Target, a LysR family transcriptional regulator from Parasutterella excrementihominis (possibly one domain of it): MDLRSLRFFLAVAENNGVQKAAESLHLTQPNISRTLKALEEELNAQLFVRTARGVEITEEGELLRMRAEEILSLVGKTKAEFIDSKGSELSGEVRIAAGESEGMRNVIRAMSLFKAIIRKLSSQ

Starting binder, a 71-residue minibinder: SLSDEIKEALEALEKAKKSVAEFMKEARELVKETGDKEEKEEAKKTLKNLKELNKALEKMMKILRKILRNQ

Backbone model:
Amino acid sequence: MDLRSLRFFLAVAENNGVQKAAESLHLTQPNISRTLKALEEELNAQLFVRTARGVEITEEGELLRMRAEEILSLVGKTKAEFIDSKGSELSGEVRIAAGESEGMRNVIRAMSLFKAIIRKLSSQ
Amino acid sequence: SLSDEIKEALEALEKAKKSVAEFMKEARELVKETGDKEEKEEAKKTLKNLKELNKALEKMMKILRKILRNQ
Repeated sequence: MDLRSLRFFLAVAENNGVQKAAESLHLTQPNISRTLKALEEELNAQLFVRTARGVEITEEGELLRMRAEEILSLVGKTKAEFIDSKGSELSGEVRIAAGESEGMRNVIRAMSLFKAIIRKLSSQ
Repeated sequence: SLSDEIKEALEALEKAKKSVAEFMKEARELVKETGDKEEKEEAKKTLKNLKELNKALEKMMKILRKILRNQ
């Protein structure tokens, strides 16, 4: 079980299907299907089932989704601690005169809090 | 919890928007009232940057509200 397998699993869960996940990841359906099958064998669990409505996530799949999000989150947080301090596009393109004013501190604090949440979600 | 962190960030963004609105009011007054050409152009640039900042803050709030609804 590796980070690549967890990313593929999350893509399938988010897109409700292997075909859409393959398009999202710019990969082939057989590559993703083979990776998911190996992951299910390693965990001795079915992560998805076929139903009349299509591919659906199982209870074991929901557990793995929560844990995979936590694992990828920690990887992203670790990377951010080592240097990638360039903010999101939302925070990095505005020039603001440096100031010690209360109003400027409010802006800086809000951007810090937003950036921390996005790092948790997007790097996770 | 992540939900609590998002709510804290939304409160901070609301305070930041209020602060930016005050800065924009001051910048508009400078654009209107200054007689010096260079100071006027600097105030216009500041106002433009503050408008962009306000739009960015609003976009950040929309993103966080969407995330919170999906929790």

The site is mostly helical. It includes a largely nonpolar stretch of the target from G103 to L121, with charges at R109 and K120, and a neighboring stretch from G76 to A97. The binder starts with helix 1 running along target G103 to K120, while helix 2 meets V107, M111, F114, I117 and L121. All structures and binding effects here are a model's predictions, not measurements.

## Mutant 1

Does E8F + K59M strengthen or weaken the complex with the target?

It is predicted to strengthen it greatly, and becomes the incumbent, the best design so far. F8 trades a salt bridge with target R109 for packing on L113. On helix 2, K59 had no steady contact, whereas nonpolar M59 lies against target I83. The pose shifts, and binder T46, N49 and L50 reach target A97, L90 and V94. This wider footprint probably explains the gain, though neither edit can be credited alone.

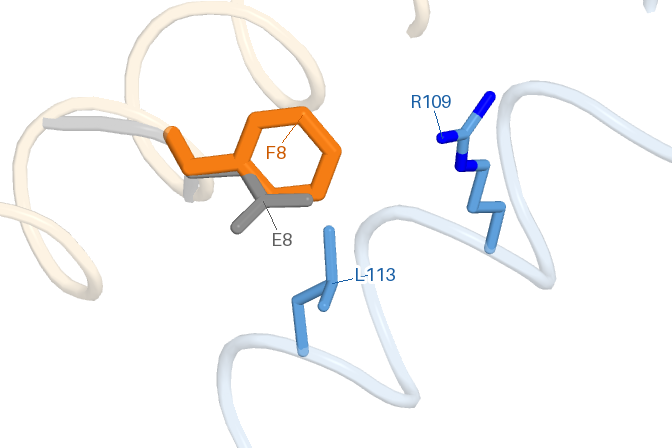
E8F near target R109 and L113, with the old binder laid onto the new pose (old side chain gray, new orange, target blue). Dashes in these pictures mark polar contacts in a single prediction; a bond that most other predictions lack is treated as absent in the text.

## Mutant 2

Does K37G + N49H + I63Y weaken the interaction between binder and target?

No, the modelled interaction tightens, and all three edits carry forward. Where I63 touched target A80 and I83, the larger Y63 spans G76, A80, F114, I118 and L121, plausibly filling room beside the small glycine and alanine. H49 keeps target L90 and packs on E93 in place of a hydrogen bond. Loop position 37 has no steady contact before or after.

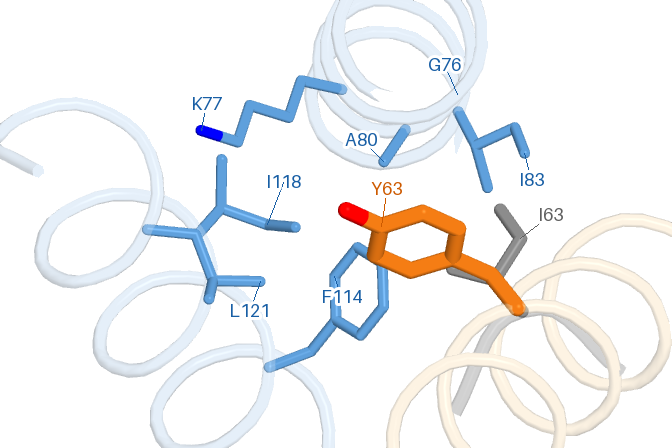
I63Y among target G76, A80, I83, F114, I118 and L121.

## Mutant 3

Is F8E + E11Q + I67V worth making?

Probably not; binding is predicted to fall sharply. E8 restores the salt bridge to target R109 while keeping L113, V67 packs on L121, which I67 only grazed, and position 11 stays off the interface. These local changes do not explain the drop. The likelier cause is a shift in pose that costs helix 2 its contacts with target E93, V94 and A97.

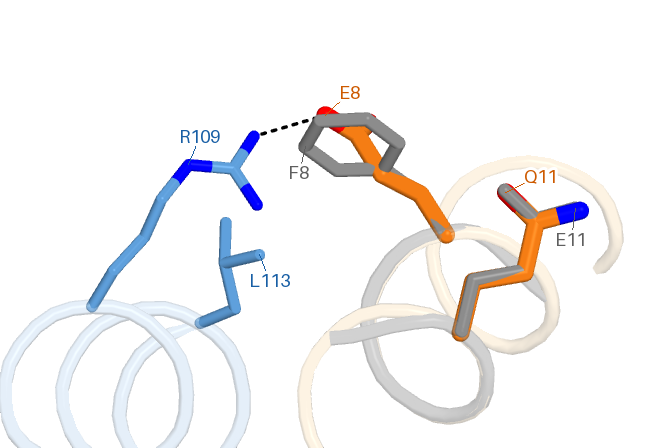
F8E and E11Q with target R109 and L113, the old binder laid onto the new pose.

## Mutant 4

Does A9V + S19T + M60Y strengthen or weaken the complex?

It weakens it, by prediction. V9 packs on target L113, F114 and I117, where alanine made only light contact, and Y60 adds hydrogen bonds to the backbone of I83 and D84. But T19 lacks serine's hydrogen bond to target N106, and binder K15, L57 and Y63 lose N106, M111 and L121, respectively. The added bulk may disturb the fit nearby.

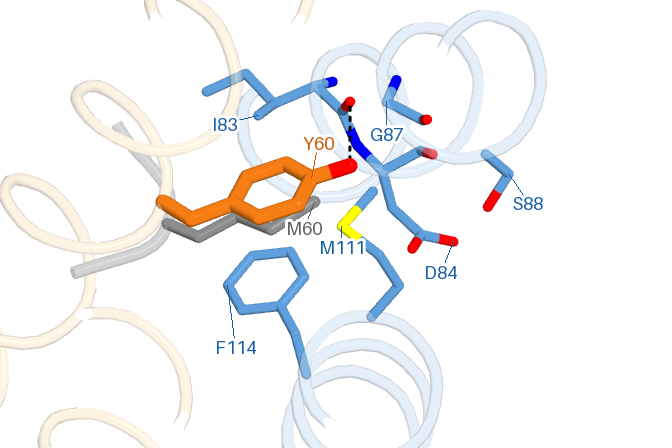
M60Y beside target I83, D84, M111 and F114.

## Mutant 5

Does F8E + K15I weaken the interaction?

No, predicted binding is essentially unaffected, and the incumbent stays. E8 pairs with target R109 and still touches L113, while I15 rests on N106 as lysine did. Position 8 seems not to need a ring, which suggests F8E alone was not the trouble in mutant 3.

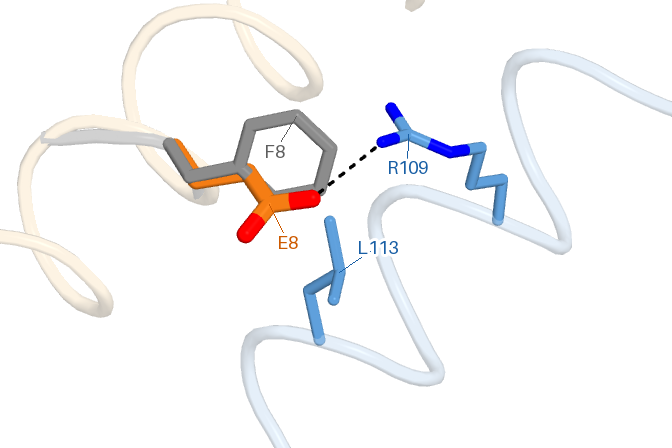
F8E beside target R109 and L113.

## Mutant 6

Would A16P + Y63L + L64R be worthwhile?

Probably not; a large loss of binding is expected, and the model cannot place the binder reliably. Each edit has a plausible cost. Proline disrupts helix 1 where A16 met target V107, leucine lacks the reach of Y63, and arginine brings charge to where L64 lay on F114 and I117.

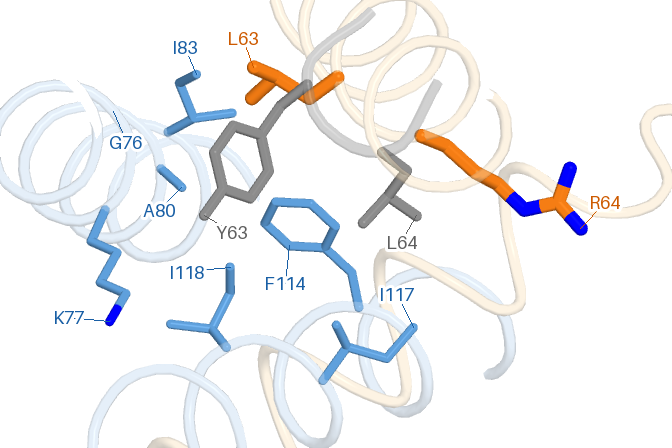
Y63L and L64R laid onto the incumbent's pose, near target A80, F114, I117 and I118.

## Mutant 7

Does I6V + A9L + L53I strengthen or weaken the complex?

It is computed to weaken it greatly. L9 spreads over target A110, L113, F114 and I117, and I53 keeps L90. However, the shorter V6 only brushes I117, L64 loses that residue altogether, and T46 leaves target A97. As in mutant 4, enlarging position 9 may crowd out its neighbors.

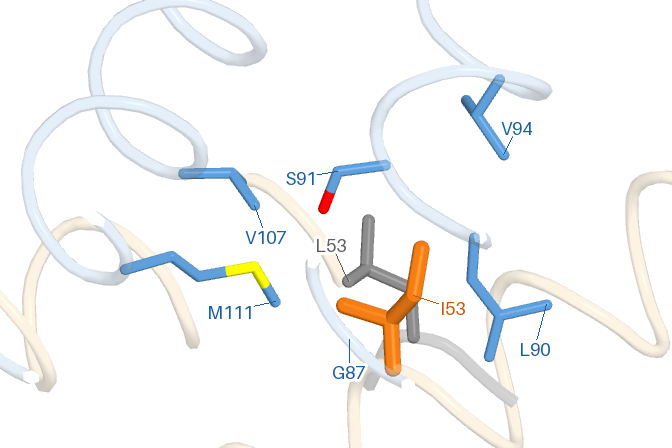
L53I with target L90, V94, V107 and M111.

## Mutant 8

Does S19D + L57R + M60Y weaken the interaction?

Yes, severely, according to the prediction. D19 retains the hydrogen bond to target N106, but R57 scarcely reaches M111, on which leucine packed. Y60 bonds to the backbone of target I83, D84 and G87, yet once again K15 loses N106 and Y63 loses L121. The repeat suggests that tyrosine is too bulky at 60, although it is never tested alone.

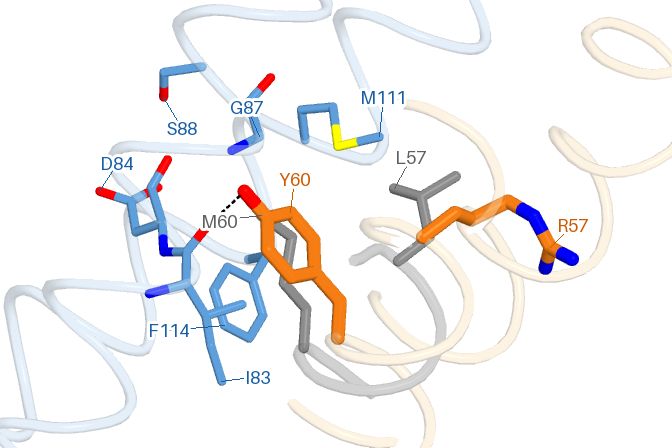
M60Y and L57R near target I83, D84, G87, M111 and F114.

## Mutant 9

Is F8E + A56V + L57D worth it?

Probably, yes. A gain in binding is predicted, and this becomes the incumbent. E8 regains the salt bridge to target R109, and A9 settles on L113. V56 packs on target K86, where alanine only skimmed I83, G87 and L90. D57 gives up M111, so that contact appears dispensable. Since F8E brought no net gain in mutant 5, the helix 2 pair may matter more.

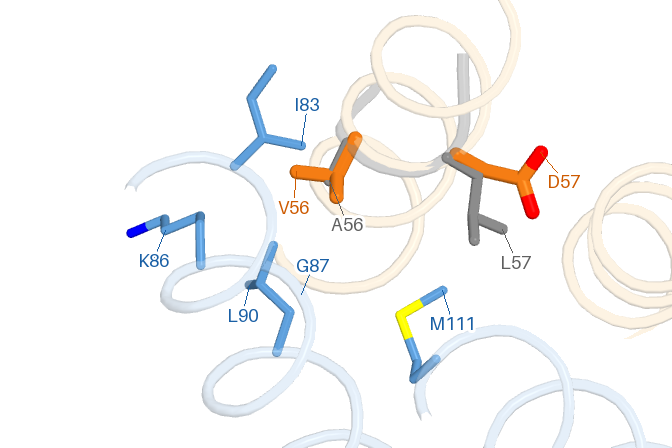
A56V and L57D near target I83, K86, L90 and M111.

## Mutant 10

Does I6L + S19E + M59F strengthen or weaken the complex?

It does neither in the model, so the edits are dropped. L6 still covers target I117, and E19 keeps both G103 and the hydrogen bond to N106. F59 adds target K79 and A80 to methionine's I83 without evident benefit. These positions seem to accept substitutes that preserve their contacts.

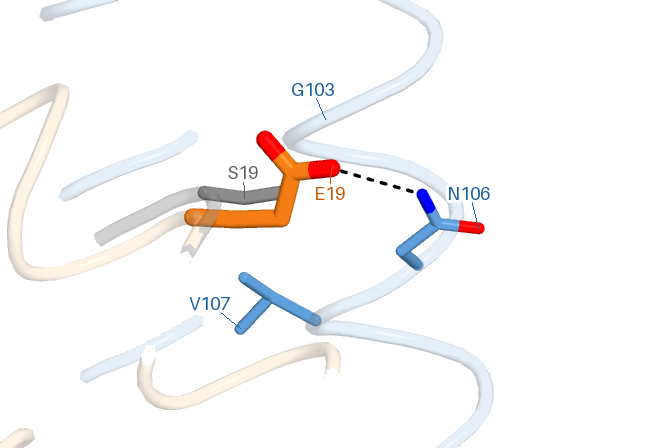
S19E beside target G103, N106 and V107.

## Mutant 11

Does A16V + E52V + Y63D weaken the interaction?

Yes, predicted binding drops steeply, with no dependable pose. Aspartate puts a short, charged side chain where Y63 covered a nonpolar patch around target F114, a likely penalty. V16 may also crowd target V107, and V52 may not reach L90 as glutamate did.

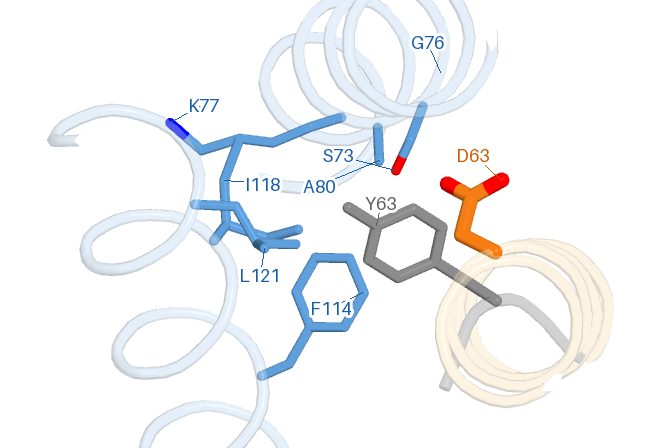
Y63D among target G76, A80, F114, I118 and L121.

## Mutant 12

Is there anything to gain from E5Q + L50I?

Not for binding; no change is expected, and the incumbent stands. Q5 replaces the salt bridge to target K120 with a hydrogen bond, and I50 sits on V94 as leucine did. A neutral polar partner apparently suffices for this lysine.

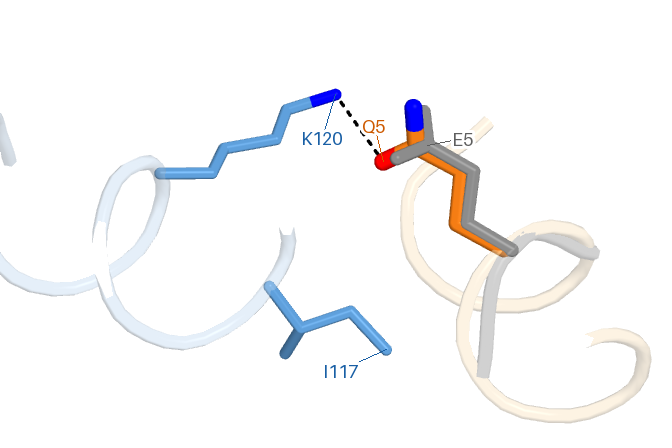
E5Q near target I117 and K120.

## Mutant 13

Does K15Y + L50Y + M60E strengthen or weaken the complex?

It is predicted to weaken it drastically, leaving the pose uncertain. M60 nestled among target I83, M111 and F114, where burying glutamate's charge would be costly. The tyrosines also add bulk at target N106 and V94, so the blame may be shared.

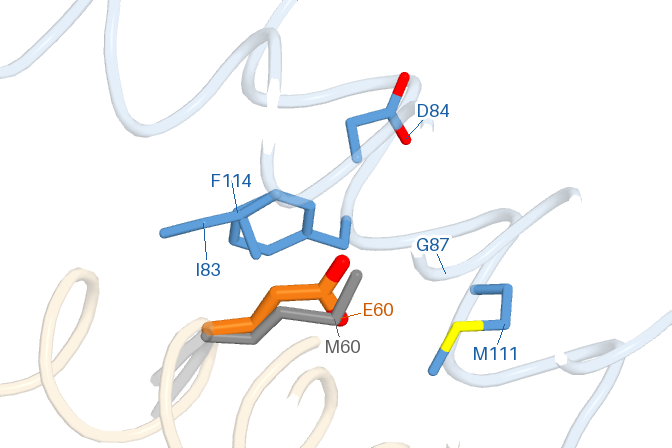
M60E laid onto the incumbent's pose, near target I83, M111 and F114.

## Mutant 14

Does T46V + E52D + L53F weaken the interaction?

Yes, the modelled loss is large, and no trustworthy pose emerges. Binder E52 and L53 both lay on target L90; aspartate may be too short there and phenylalanine too big. V46 removes the hydroxyl from the residue facing target A97. The effects cannot be separated.

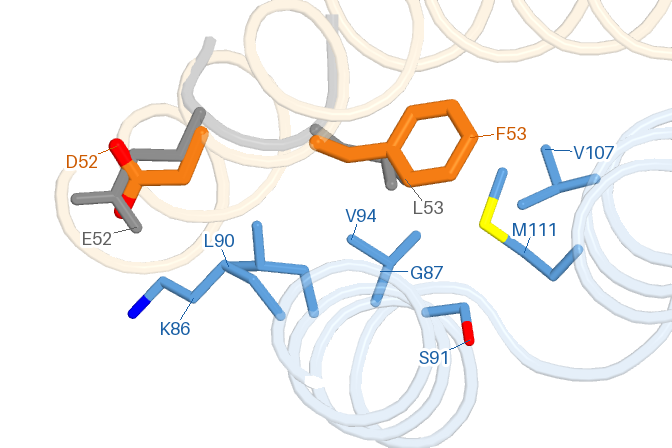
L53F and E52D laid onto the incumbent's pose, near target K86, L90 and V94.

## Mutant 15

Would L53A + Y63F + L64I pay off?

Probably not; binding is expected to fall a long way, again without a clear pose. Alanine removes most of the side chain that met target L90. F63 lacks tyrosine's hydroxyl, and I64 changes the shape presented to target F114 and I117. Staying nonpolar is evidently not enough, and shape probably counts too.

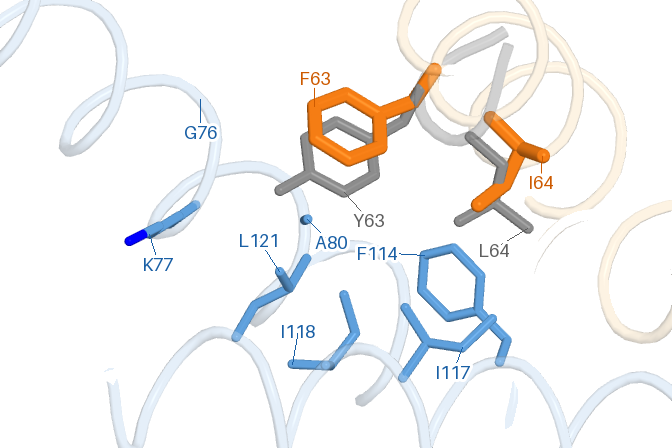
Y63F and L64I laid onto the incumbent's pose, near target A80, F114, I117 and L121.

## Mutant 16

Does A12V + K15L + L64P strengthen or weaken the complex?

It weakens it greatly in the prediction, and the binder's placement is unresolved. Proline likely distorts helix 2 where L64 met target F114 and I117, and V12 may crowd A110. L15, facing target N106, is less suspect because isoleucine was tolerated there.

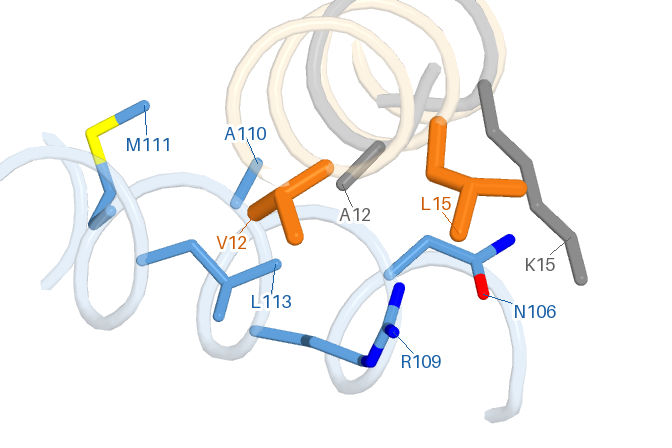
A12V and K15L laid onto the incumbent's pose, near target N106, R109, A110 and L113.

## What the predictions favor

The best design is mutant 9, with a confidently modelled interface and far better predicted binding than the start. It carries K37G + N49H + A56V + L57D + K59M + I63Y, with E8 restored.

Its sequence: SLSDEIKEALEALEKAKKSVAEFMKEARELVKETGDGEEKEEAKKTLKHLKELNKVDEMMMKYLRKILRNQ

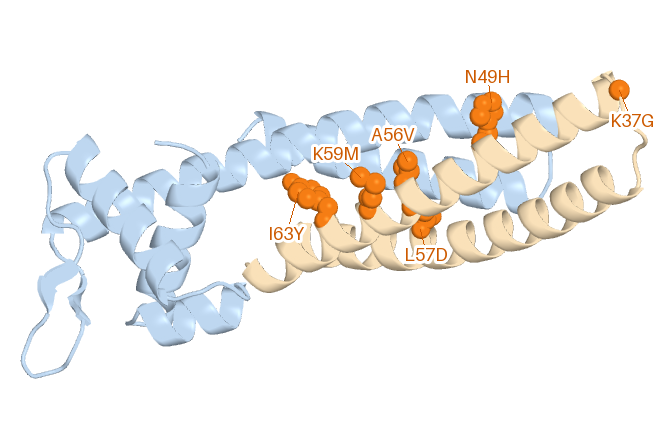
The final complex, with the target pale blue, the binder pale orange and side chains that differ from the start as orange spheres.

The predictions favor a binder that covers both stretches of the site. On helix 2, they favor Y63 across target G76, A80, F114, I118 and L121, flexible M60 among I83, M111 and F114, and L64 on F114 and I117. Methionine or phenylalanine at 59 covers target I83, and V56 meets K86. Binder H49, E52 and L53 gather around target L90, while T46 and leucine or isoleucine at 50 extend the grip to A97 and V94.

On helix 1, they favor small residues at 9, 12 and 16 against target L113, A110 and V107, with isoleucine or leucine at 6 on I117 and F23 on G103 and M104. Polar residues at 5, 8 and 19 suit target K120, R109 and N106.

They disfavor prolines in the helices, charges at 60, 63 or 64, extra bulk at 9 or 60, and reshaping L53, though each was tested only alongside other edits. New contacts offer little when they displace existing ones.